Mutating a minibinder against a HEPN AbiU2-like protein

The starting design was a helical minibinder of 63 residues: MKKEEAEAFVKALYSKYGFFKVEVDEELLLKKAAEVLEEFGSISEEKLLFMSIRVTKKLREAQ

Its target was a HEPN AbiU2-like domain-containing protein from Paenibacillus sp. CFBP13512: MDQLFSEIRYAHDKFFVYTYLYNRFVDFPQTQEISSSFFAISMDSLQNDAIIRTAKLFDKGHKSYGTLYKLLNLMEAHLDQFGIVKDEVKDKLASHKIYYQNQEVLINNLLIWRDKHFAHPDKKYFLDKNRINLAEHAPMLVGDLPKLLKTSVEILNFYSYKLFEITYFFKDFQIEHDVDKLFMVFNQHLENN

Computed backbone of the complex, before any changes:
Amino acid sequence: MDQLFSEIRYAHDKFFVYTYLYNRFVDFPQTQEISSSFFAISMDSLQNDAIIRTAKLFDKGHKSYGTLYKLLNLMEAHLDQFGIVKDEVKDKLASHKIYYQNQEVLINNLLIWRDKHFAHPDKKYFLDKNRINLAEHAPMLVGDLPKLLKTSVEILNFYSYKLFEITYFFKDFQIEHDVDKLFMVFNQHLENN
Amino acid sequence: MKKEEAEAFVKALYSKYGFFKVEVDEELLLKKAAEVLEEFGSISEEKLLFMSIRVTKKLREAQ
């Protein structure tokens, strides 16, 4: 349970930092002049790592460990260990499987993005008129990843609480504060120079 | 020249903010992308992120 949550949290935090920075640059576009090459490389790395880590959670390979599919299969195999709440757990397990079935298109698109985008990402896809456009082949909405990750933690928490009375949270407002402080310093610099 | 270049630019933008399909009118998106392409002069991998940020700002201002 702890290791699976850590993987979900790392994917979520990387994508959260990416989108938070992106929106702060939208709000304060002149700040891009300060360190544009650094942020372009750093933000690309955050986006790429978030995609790769999220894709790992849904990898179906026989050597894939700690996936959300394997969590649900393990819970189904050990339903009798839940005692008096077994029937509730069985009903929730069915609904959680249905949730991921309903996410099949998004999950498949995510796996395509991992496999195609990050093999040789930048120059084949950027200006090559004959390249495969990943956004057309494997579309995703900006809210899809965080929603998938948040719901996956809610699913994990159901089983973790029933077995161990442990509940995991995405709660680290320090990142927002750090980024907002950074942009305050940037804006003060631009005003004084 | 502008139309084909702007269309290629729009496809590249999906790899940055959203690697996602933006829920916006495609004609408005293409118009704002063409404006940003003219402002930046040319597309490069190093500029693409900040060009996408400028397009996002223009789309939000139009709404």
């Amino acid at each position: 349970m702890d290791q699976l949550f850590s993987e979900i949290r790392y994917a979520h935090d990387k994508f959260f930092v990416y989108t938070y920075l992106y929106n702060r640059f939208v709000d304060f576009p002149q700040t891009q002049e300060i360190s544009s090459s650094f942020f372009a490389i750093s933000m690309d790395s955050l986006q790429n790592d978030a995609i790769i880590r999220t894709a790992k959670l849904f990898d179906k390979g026989h050597k894939s460990y700690g996936t959300l599919y394997k969590l649900l299969n393990l819970m189904e195999a050990h339903l009798d260990q839940f005692g008096i709440v077994k029937d509730e757990v069985k009903d929730k397990l069915a609904s959680h499987k249905i949730y991921y079935q309903n996410q099949e298109v998004l999950i498949n698109n995510l796996l395509i993005w991992r496999d195609k985008h990050f093999a040789h990402p930048d120059k084949k896809y950027f200006l090559d008129k004959n390249r495969i456009n990943l956004a057309e082949h494997a579309p995703m909405l900006v809210g899809d990843l965080p929603k998938l990750l948040k719901t996956s933690v809610e699913i994990l928490n159901f089983y973790s609480y029933k077995l161990f009375e442990i509940t995991y949270f995405f709660k680290d407002f320090q990142i927002e504060h750090d980024v907002d402080k950074l942009f305050m310093v940037f804006n003060q610099h631009l005003e004084n120079n | 020249m502008k139309k084909e270049e702007a269309e290629a630019f729009v496809k590249a933008l999906y790899s940055k903010y959203g690697f996602f399909k933006v829920e916006v009118d495609e004609e408005l998106l293409l118009k704002k992308a063409a404006e940003v392409l003219e402002e930046f002069g040319s597309i490069s991998e190093e500029k693409l992120l900040f060009m996408s940020i400028r397009v996002t700002k223009k789309l939000r201002e139009a709404q």

Every structure and binding outcome described here was computed, not measured.

The binder met the target mainly through helices 1 and 3. On helix 1, Phe19 sat in a largely hydrophobic pocket formed by target Phe15, Gln47, Ile51, Trp113, Met140 and Leu145. Binder Tyr17 and Phe20 lay against target Val142, and binder Lys16 formed a salt bridge with target Asp44. On helix 3, Leu49, Ser52, Ile53 and Thr56 gathered around target Tyr22, while binder Phe50, Lys57 and Arg60 covered the adjoining target surface, including Phe25, Val26 and Pro29. Each round mutated the baseline, meaning the best design so far, and was judged against it.

1. The mutations p.Tyr17Phe, p.Ile53Asn and p.Lys57Ala gave a predicted loss. Without its hydroxyl, binder residue 17 moved into the pocket and took over target Ile51 and Trp113 from binder Phe19. On helix 3, polar Asn53 lost target Phe25, and short Ala57 no longer reached target Pro29. One ring had partly displaced another while helix 3 gave up packing, which was probably a poor exchange.

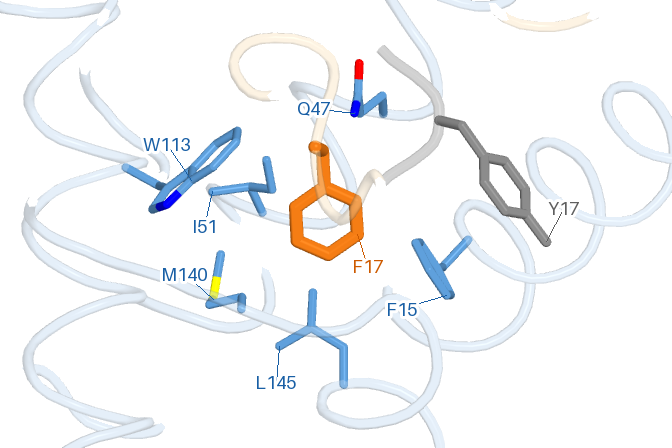
The p.Tyr17Phe mutation near target Phe15, Ile51 and Trp113, with the old side chain gray, the new one orange and target residues blue. Throughout, dashed lines are the polar contacts of just the one model drawn; a bond that most other predictions lack is treated as absent in the text.

2. With p.Lys16Ser, p.Phe20Leu and p.Thr56Tyr, the design was predicted to bind worse. Binder Ser16 could not keep the salt bridge to target Asp44, binder Leu20 only grazed target Val142, and binder Tyr56 lacked threonine's hydrogen bond to target Tyr22. The pose also shifted, and binder Phe19 lost part of its pocket. Any of these changes could have contributed.

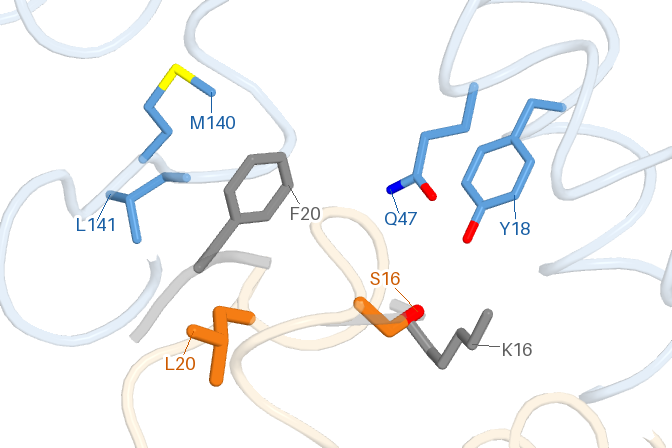
The p.Phe20Leu and p.Lys16Ser mutations with target Tyr18, Gln47, Met140 and Leu141.

3. Pairing p.Lys11Asn with p.Glu45Ser left predicted binding about the same, so neither was kept. Binder Asn11 hydrogen-bonded to target Asn133 where lysine had simply rested against it, and binder residue 45 stayed at the fringe. Some packing was gained elsewhere and some lost. A new hydrogen bond need not pay, since both partners must give up water to make it.

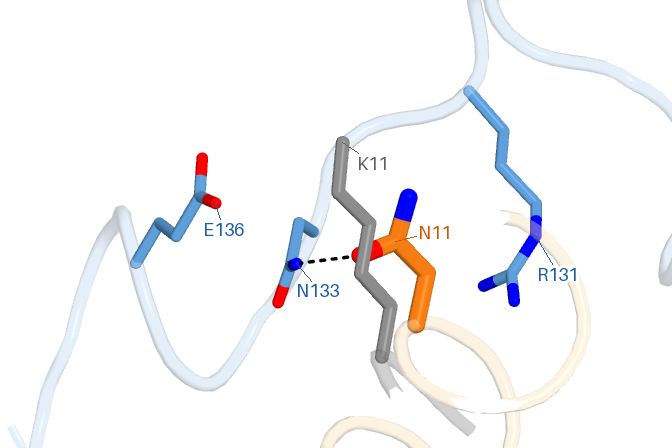
The p.Lys11Asn mutation beside target Arg131, Asn133 and Glu136.

4. Next came p.Tyr17Arg, p.Leu49Phe and p.Lys57Ile, and a large predicted loss. The variant could not be placed reliably on the target, leaving only the old contacts as clues. Binder Tyr17 and Leu49 had both touched target Tyr22, and binder Lys57 had lain along target Val26 and Pro29. Added charge at 17 or bulk at 49 may have disturbed this mostly nonpolar fit.

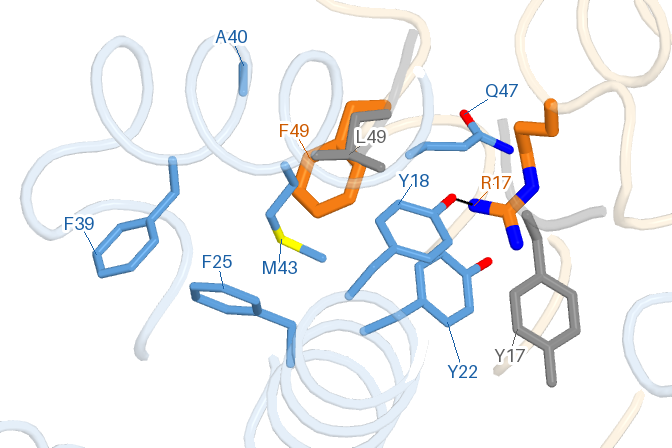
The p.Leu49Phe and p.Tyr17Arg mutations among target Tyr18, Tyr22, Ala40 and Met43.

5. A variant carrying p.Tyr17Phe, p.Phe20Glu and p.Ile53Val was predicted to bind far worse. Its position on the target was uncertain. Binder Phe20 had covered target Val142, a hydrophobic neighbour that offers a carboxylate nothing. Valine also shortened binder residue 53, which had spanned target Tyr22, Phe25 and Val26, so both helices plausibly suffered.

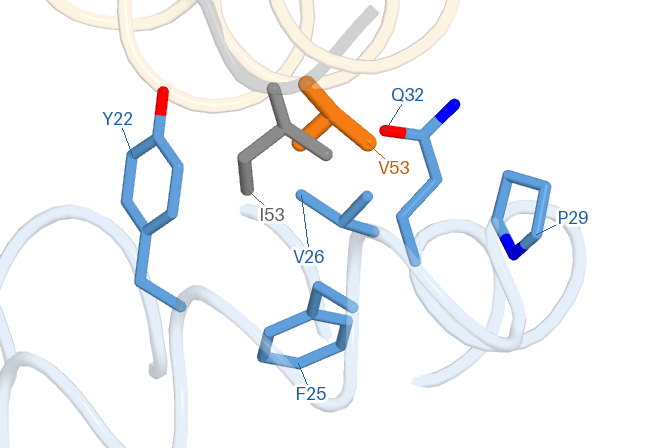
The p.Ile53Val mutation, overlaid on the earlier pose, with target Tyr22, Phe25 and Val26.

6. Combining p.Tyr17Glu, p.Glu45Met and p.Phe50Met produced a large predicted loss. No dependable complex emerged. Binder Glu45 had hardly met the target, so suspicion fell more on the two rings removed: Tyr17, which had packed against target Tyr22 and Val142, and Phe50, which had covered target Phe25, Gln32 and Ser36.

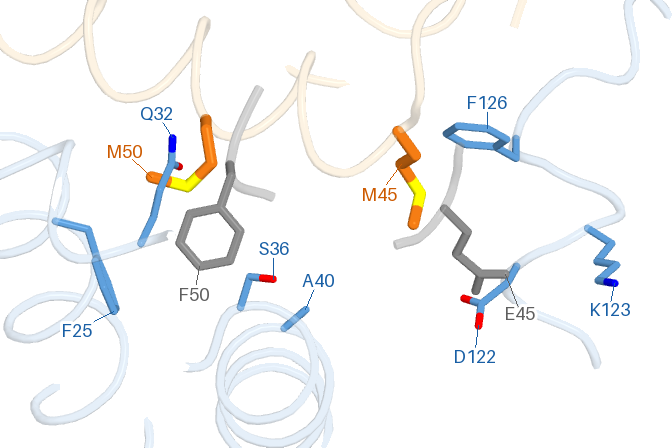
The p.Phe50Met and p.Glu45Met mutations, overlaid on the earlier pose, with target Phe25, Gln32, Ser36 and Phe126.

7. With p.Phe19Tyr, p.Lys21Phe and p.Val22Pro, the design was predicted to bind better. Binder Tyr19 kept target Phe15 and Met140 and added Val142, though it left other pocket residues. In the binder's loop, Phe21 only brushed the target, and Pro22 made no lasting contact. Some packing elsewhere disappeared too, so the contacts did not explain the gain, although proline may have stiffened the loop. All three mutations entered the baseline.

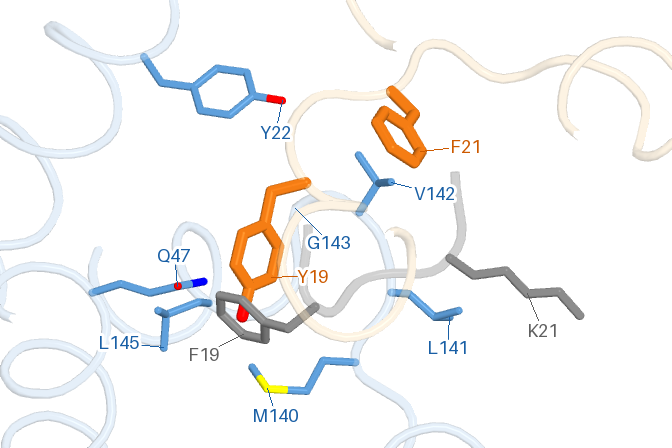
The p.Phe19Tyr and p.Lys21Phe mutations with target Tyr22, Gln47, Met140 and Val142.

8. On this new baseline, p.Leu49Val and p.Ser52Leu brought a large predicted loss. The model offered no trustworthy placement. Binder Ser52 had hydrogen-bonded to target Tyr22 through both backbone and side chain, while binder Leu49 had packed against that ring and target Met43. Leucine at 52 has no hydroxyl and needs more room, and valine at 49 has less reach, so the fit around the tyrosine probably suffered.

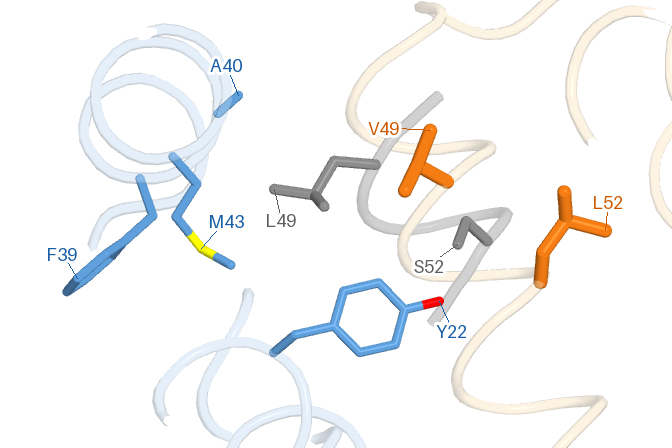
The p.Leu49Val and p.Ser52Leu mutations, overlaid on the earlier pose, with target Tyr22, Phe39, Ala40 and Met43.

9. The set p.Lys16Glu, p.Tyr19Phe and p.Ile53Ala was predicted to bind worse. The restored binder Phe19 still occupied the pocket, and binder Ala53 kept isoleucine's partners, though with a smaller side chain. The clearest change was at binder position 16, where charge reversal removed the salt bridge to target Asp44. That made it a likely contributor, consistent with round 2.

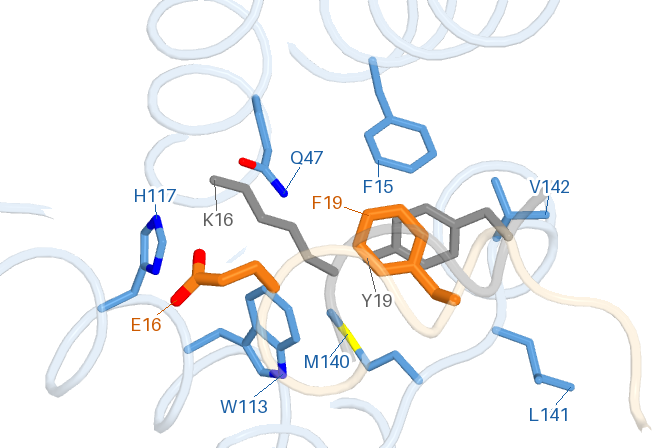
The p.Tyr19Phe and p.Lys16Glu mutations near target Phe15, Gln47, Trp113 and Val142.

10. Together, p.Ala12Ser and p.Lys57Asn led to a large predicted loss. The variant found no reliable pose, and the old contacts did little to explain why: binder Ala12 had no stable partner, and binder Lys57 had packed only on target Pro29. Both replacements favor helices less than the originals, so the binder's own fold may have been affected.

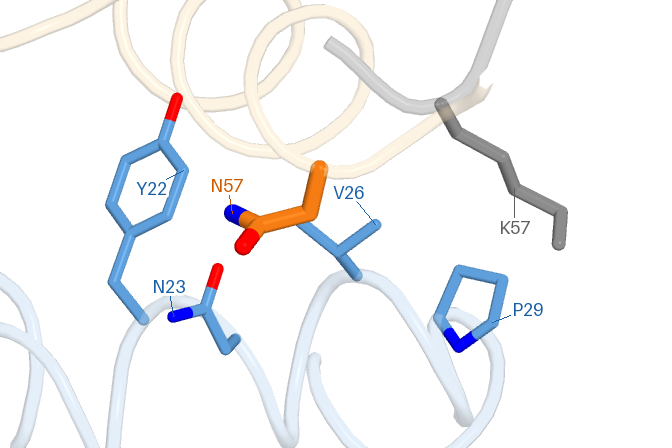
The p.Lys57Asn mutation, overlaid on the earlier pose, with target Val26 and Pro29.

11. Introducing p.Ile43Phe, p.Ile53Ala and p.Thr56Asn resulted in a predicted loss. Binder Ala53 and Asn56 both stayed on target Val26 but let go of target Tyr22, losing packing and hydrogen bonds alike. Binder Phe43 left target Leu127 and only skimmed target Phe126. The looser hold on the tyrosine seemed the likeliest cause.

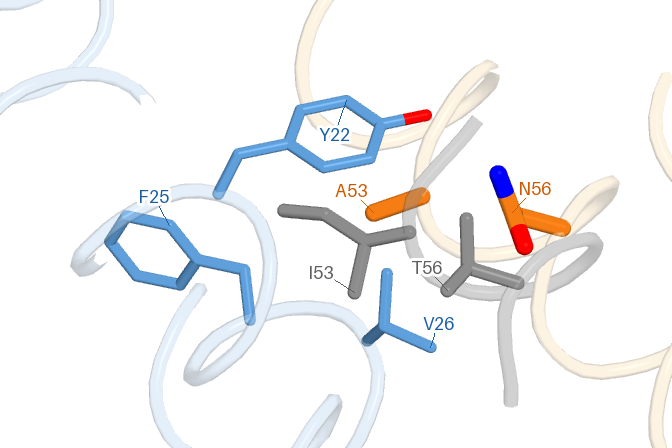
The p.Ile53Ala and p.Thr56Asn mutations facing target Tyr22, Phe25 and Val26.

12. After p.Ser15Glu, p.Tyr19Arg and p.Ser52Gly, the design was predicted to bind far worse. Its binding position could not be established. Binder Ser15 had sat against target Trp113 and Ala135, and binder Tyr19 against target Phe15, Met140 and Val142, nonpolar settings that probably suited long charged side chains poorly. Glycine also removed the hydroxyl that had bonded to target Tyr22.

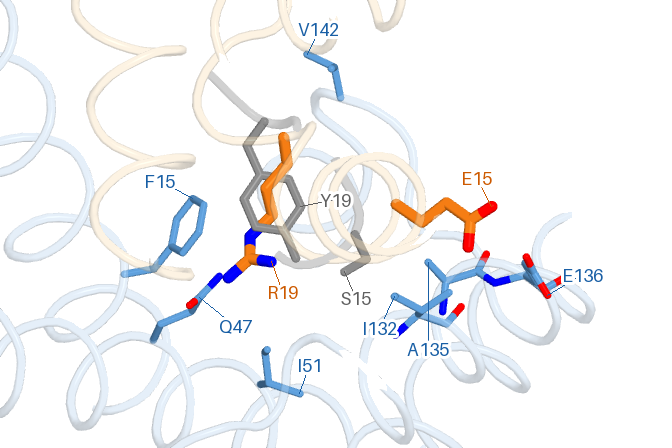
The p.Tyr19Arg and p.Ser15Glu mutations, overlaid on the earlier pose, with target Phe15, Ala135 and Val142.

13. The mutations p.Ala8Gly, p.Phe20Tyr and p.Glu45Arg yielded a predicted loss. The contacts pointed the other way. Binder Tyr20 kept its packing on target Tyr18, Thr19 and Tyr22 and added a hydrogen bond to that threonine. Binder Arg45 traded a like-charge approach to target Asp44 for a hydrogen bond to the backbone of target Pro121. Glycine in helix 1, or the cost of burying polar groups, may have outweighed these additions.

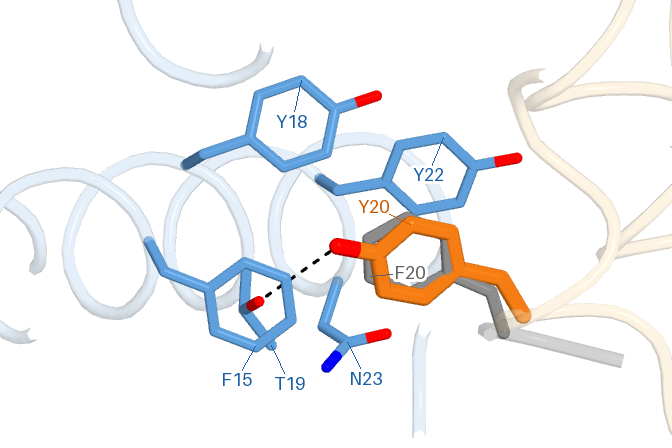
The p.Phe20Tyr mutation beside target Tyr18, Thr19 and Tyr22.

14. Pairing p.Tyr14Arg with p.Ile43Phe gave a predicted gain. Binder Arg14 lay against target Asn133 and Ala135, where tyrosine had held no steady contact, and binder Phe43 kept target Leu127. Elsewhere, binder Ser15, Leu49 and Phe50 picked up target Arg131, Ala40 and Phe39, respectively. Arginine's long, flexible chain may have extended the interface, but neither mutation was tested alone. Both joined the baseline.

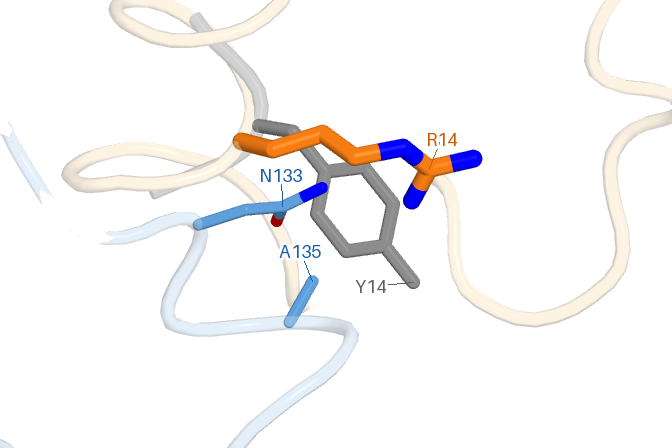
The p.Tyr14Arg mutation with target Asn133 and Ala135.

15. The trio p.Phe9Leu, p.Glu26Asn and p.Lys31Glu made no appreciable difference to predicted binding. None of these binder positions, on helices 1 and 2, engaged the target consistently before or after, which probably explained why even a charge reversal was tolerated. The baseline stood.

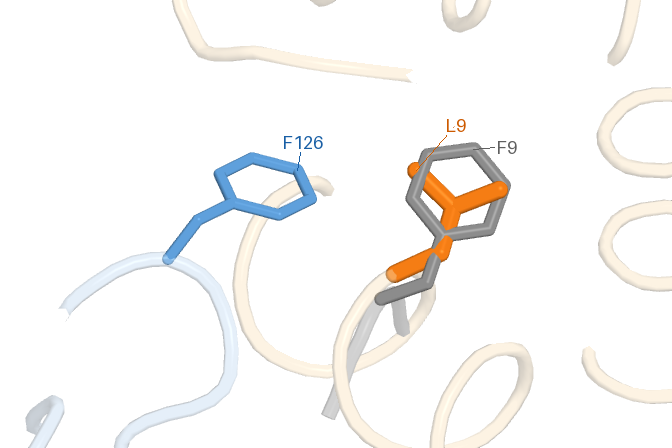
The p.Phe9Leu mutation shown with target Phe126.

16. A variant with p.Tyr17Met and p.Ser52Trp was predicted to bind far worse. It could not be positioned with confidence. Binder Tyr17 had been only lightly in contact in this baseline, whereas binder Ser52 had still hydrogen-bonded to target Tyr22. Leucine, glycine and tryptophan at 52 had each accompanied a large predicted loss, suggesting a need for a small hydroxyl side chain, although none was tried alone.

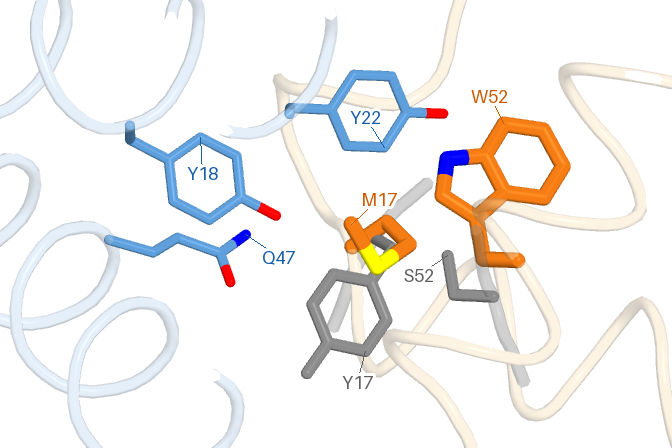
The p.Tyr17Met and p.Ser52Trp mutations with target Tyr18, Tyr22 and Gln47.

17. With p.Ala8Glu, p.Asp25Glu and p.Glu46Asn, predicted binding was essentially unchanged. Binder residues 8 and 25 had no steady target partner in either form, and residue 46 stayed marginal, near target Ala40. Some contacts slipped elsewhere, including a backbone hydrogen bond between binder Tyr19 and target Val142, without evident cost. The mutations were not kept.

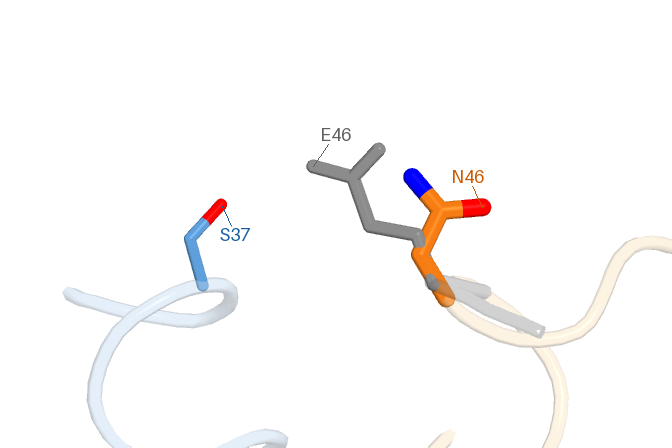
The p.Glu46Asn mutation near target Ser37.

The best design was the baseline from round 14, carrying p.Tyr14Arg, p.Phe19Tyr, p.Lys21Phe, p.Val22Pro and p.Ile43Phe. It was predicted to bind far better than the starting design, and its interface was modelled with confidence.

Its sequence was: MKKEEAEAFVKALRSKYGYFFPEVDEELLLKKAAEVLEEFGSFSEEKLLFMSIRVTKKLREAQ

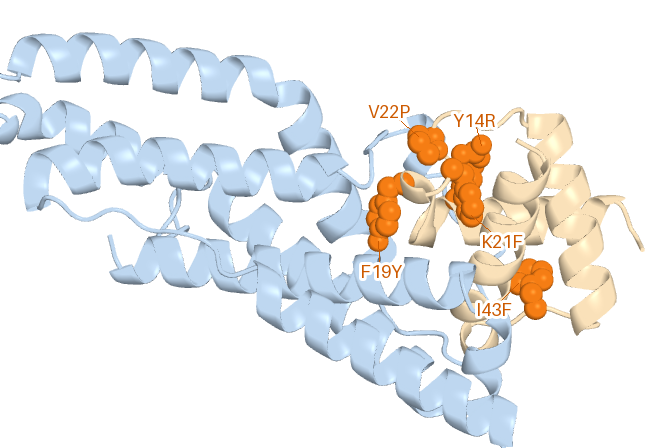
The whole final complex, with the target pale blue, the binder pale orange and side chains that differ from the start as orange spheres.

The predictions favored a binder that held two neighbouring patches, though every round combined mutations, so preferences at single positions remain inferences. At the pocket lined by target Phe15, Trp113, Met140 and Val142, they favored an aromatic ring at binder position 19. In the final model, Tyr19 filled this pocket and hydrogen-bonded to target Gln47. Beside it, binder Phe20 covered target Tyr18 and Tyr22, and the positive charge of binder Lys16 paired with target Asp44.

Around target Tyr22, Phe25 and Val26, the predictions favored helix 3 as it began: hydrophobic Leu49, Phe50 and Ile53, small hydroxyl-bearing Ser52 and Thr56, and long Lys57 and Arg60. The predicted gains preserved the chemistry of both patches, with binder Tyr19, Phe21 and Pro22 arriving as one set and Arg14 and Phe43 as another. The predictions disfavored combinations that replaced binder Lys16, Tyr17, Ser52 or Lys57, put a charge at 19 or 20, or shrank Ile53. Extra hydrogen bonds alone did not ensure a predicted gain.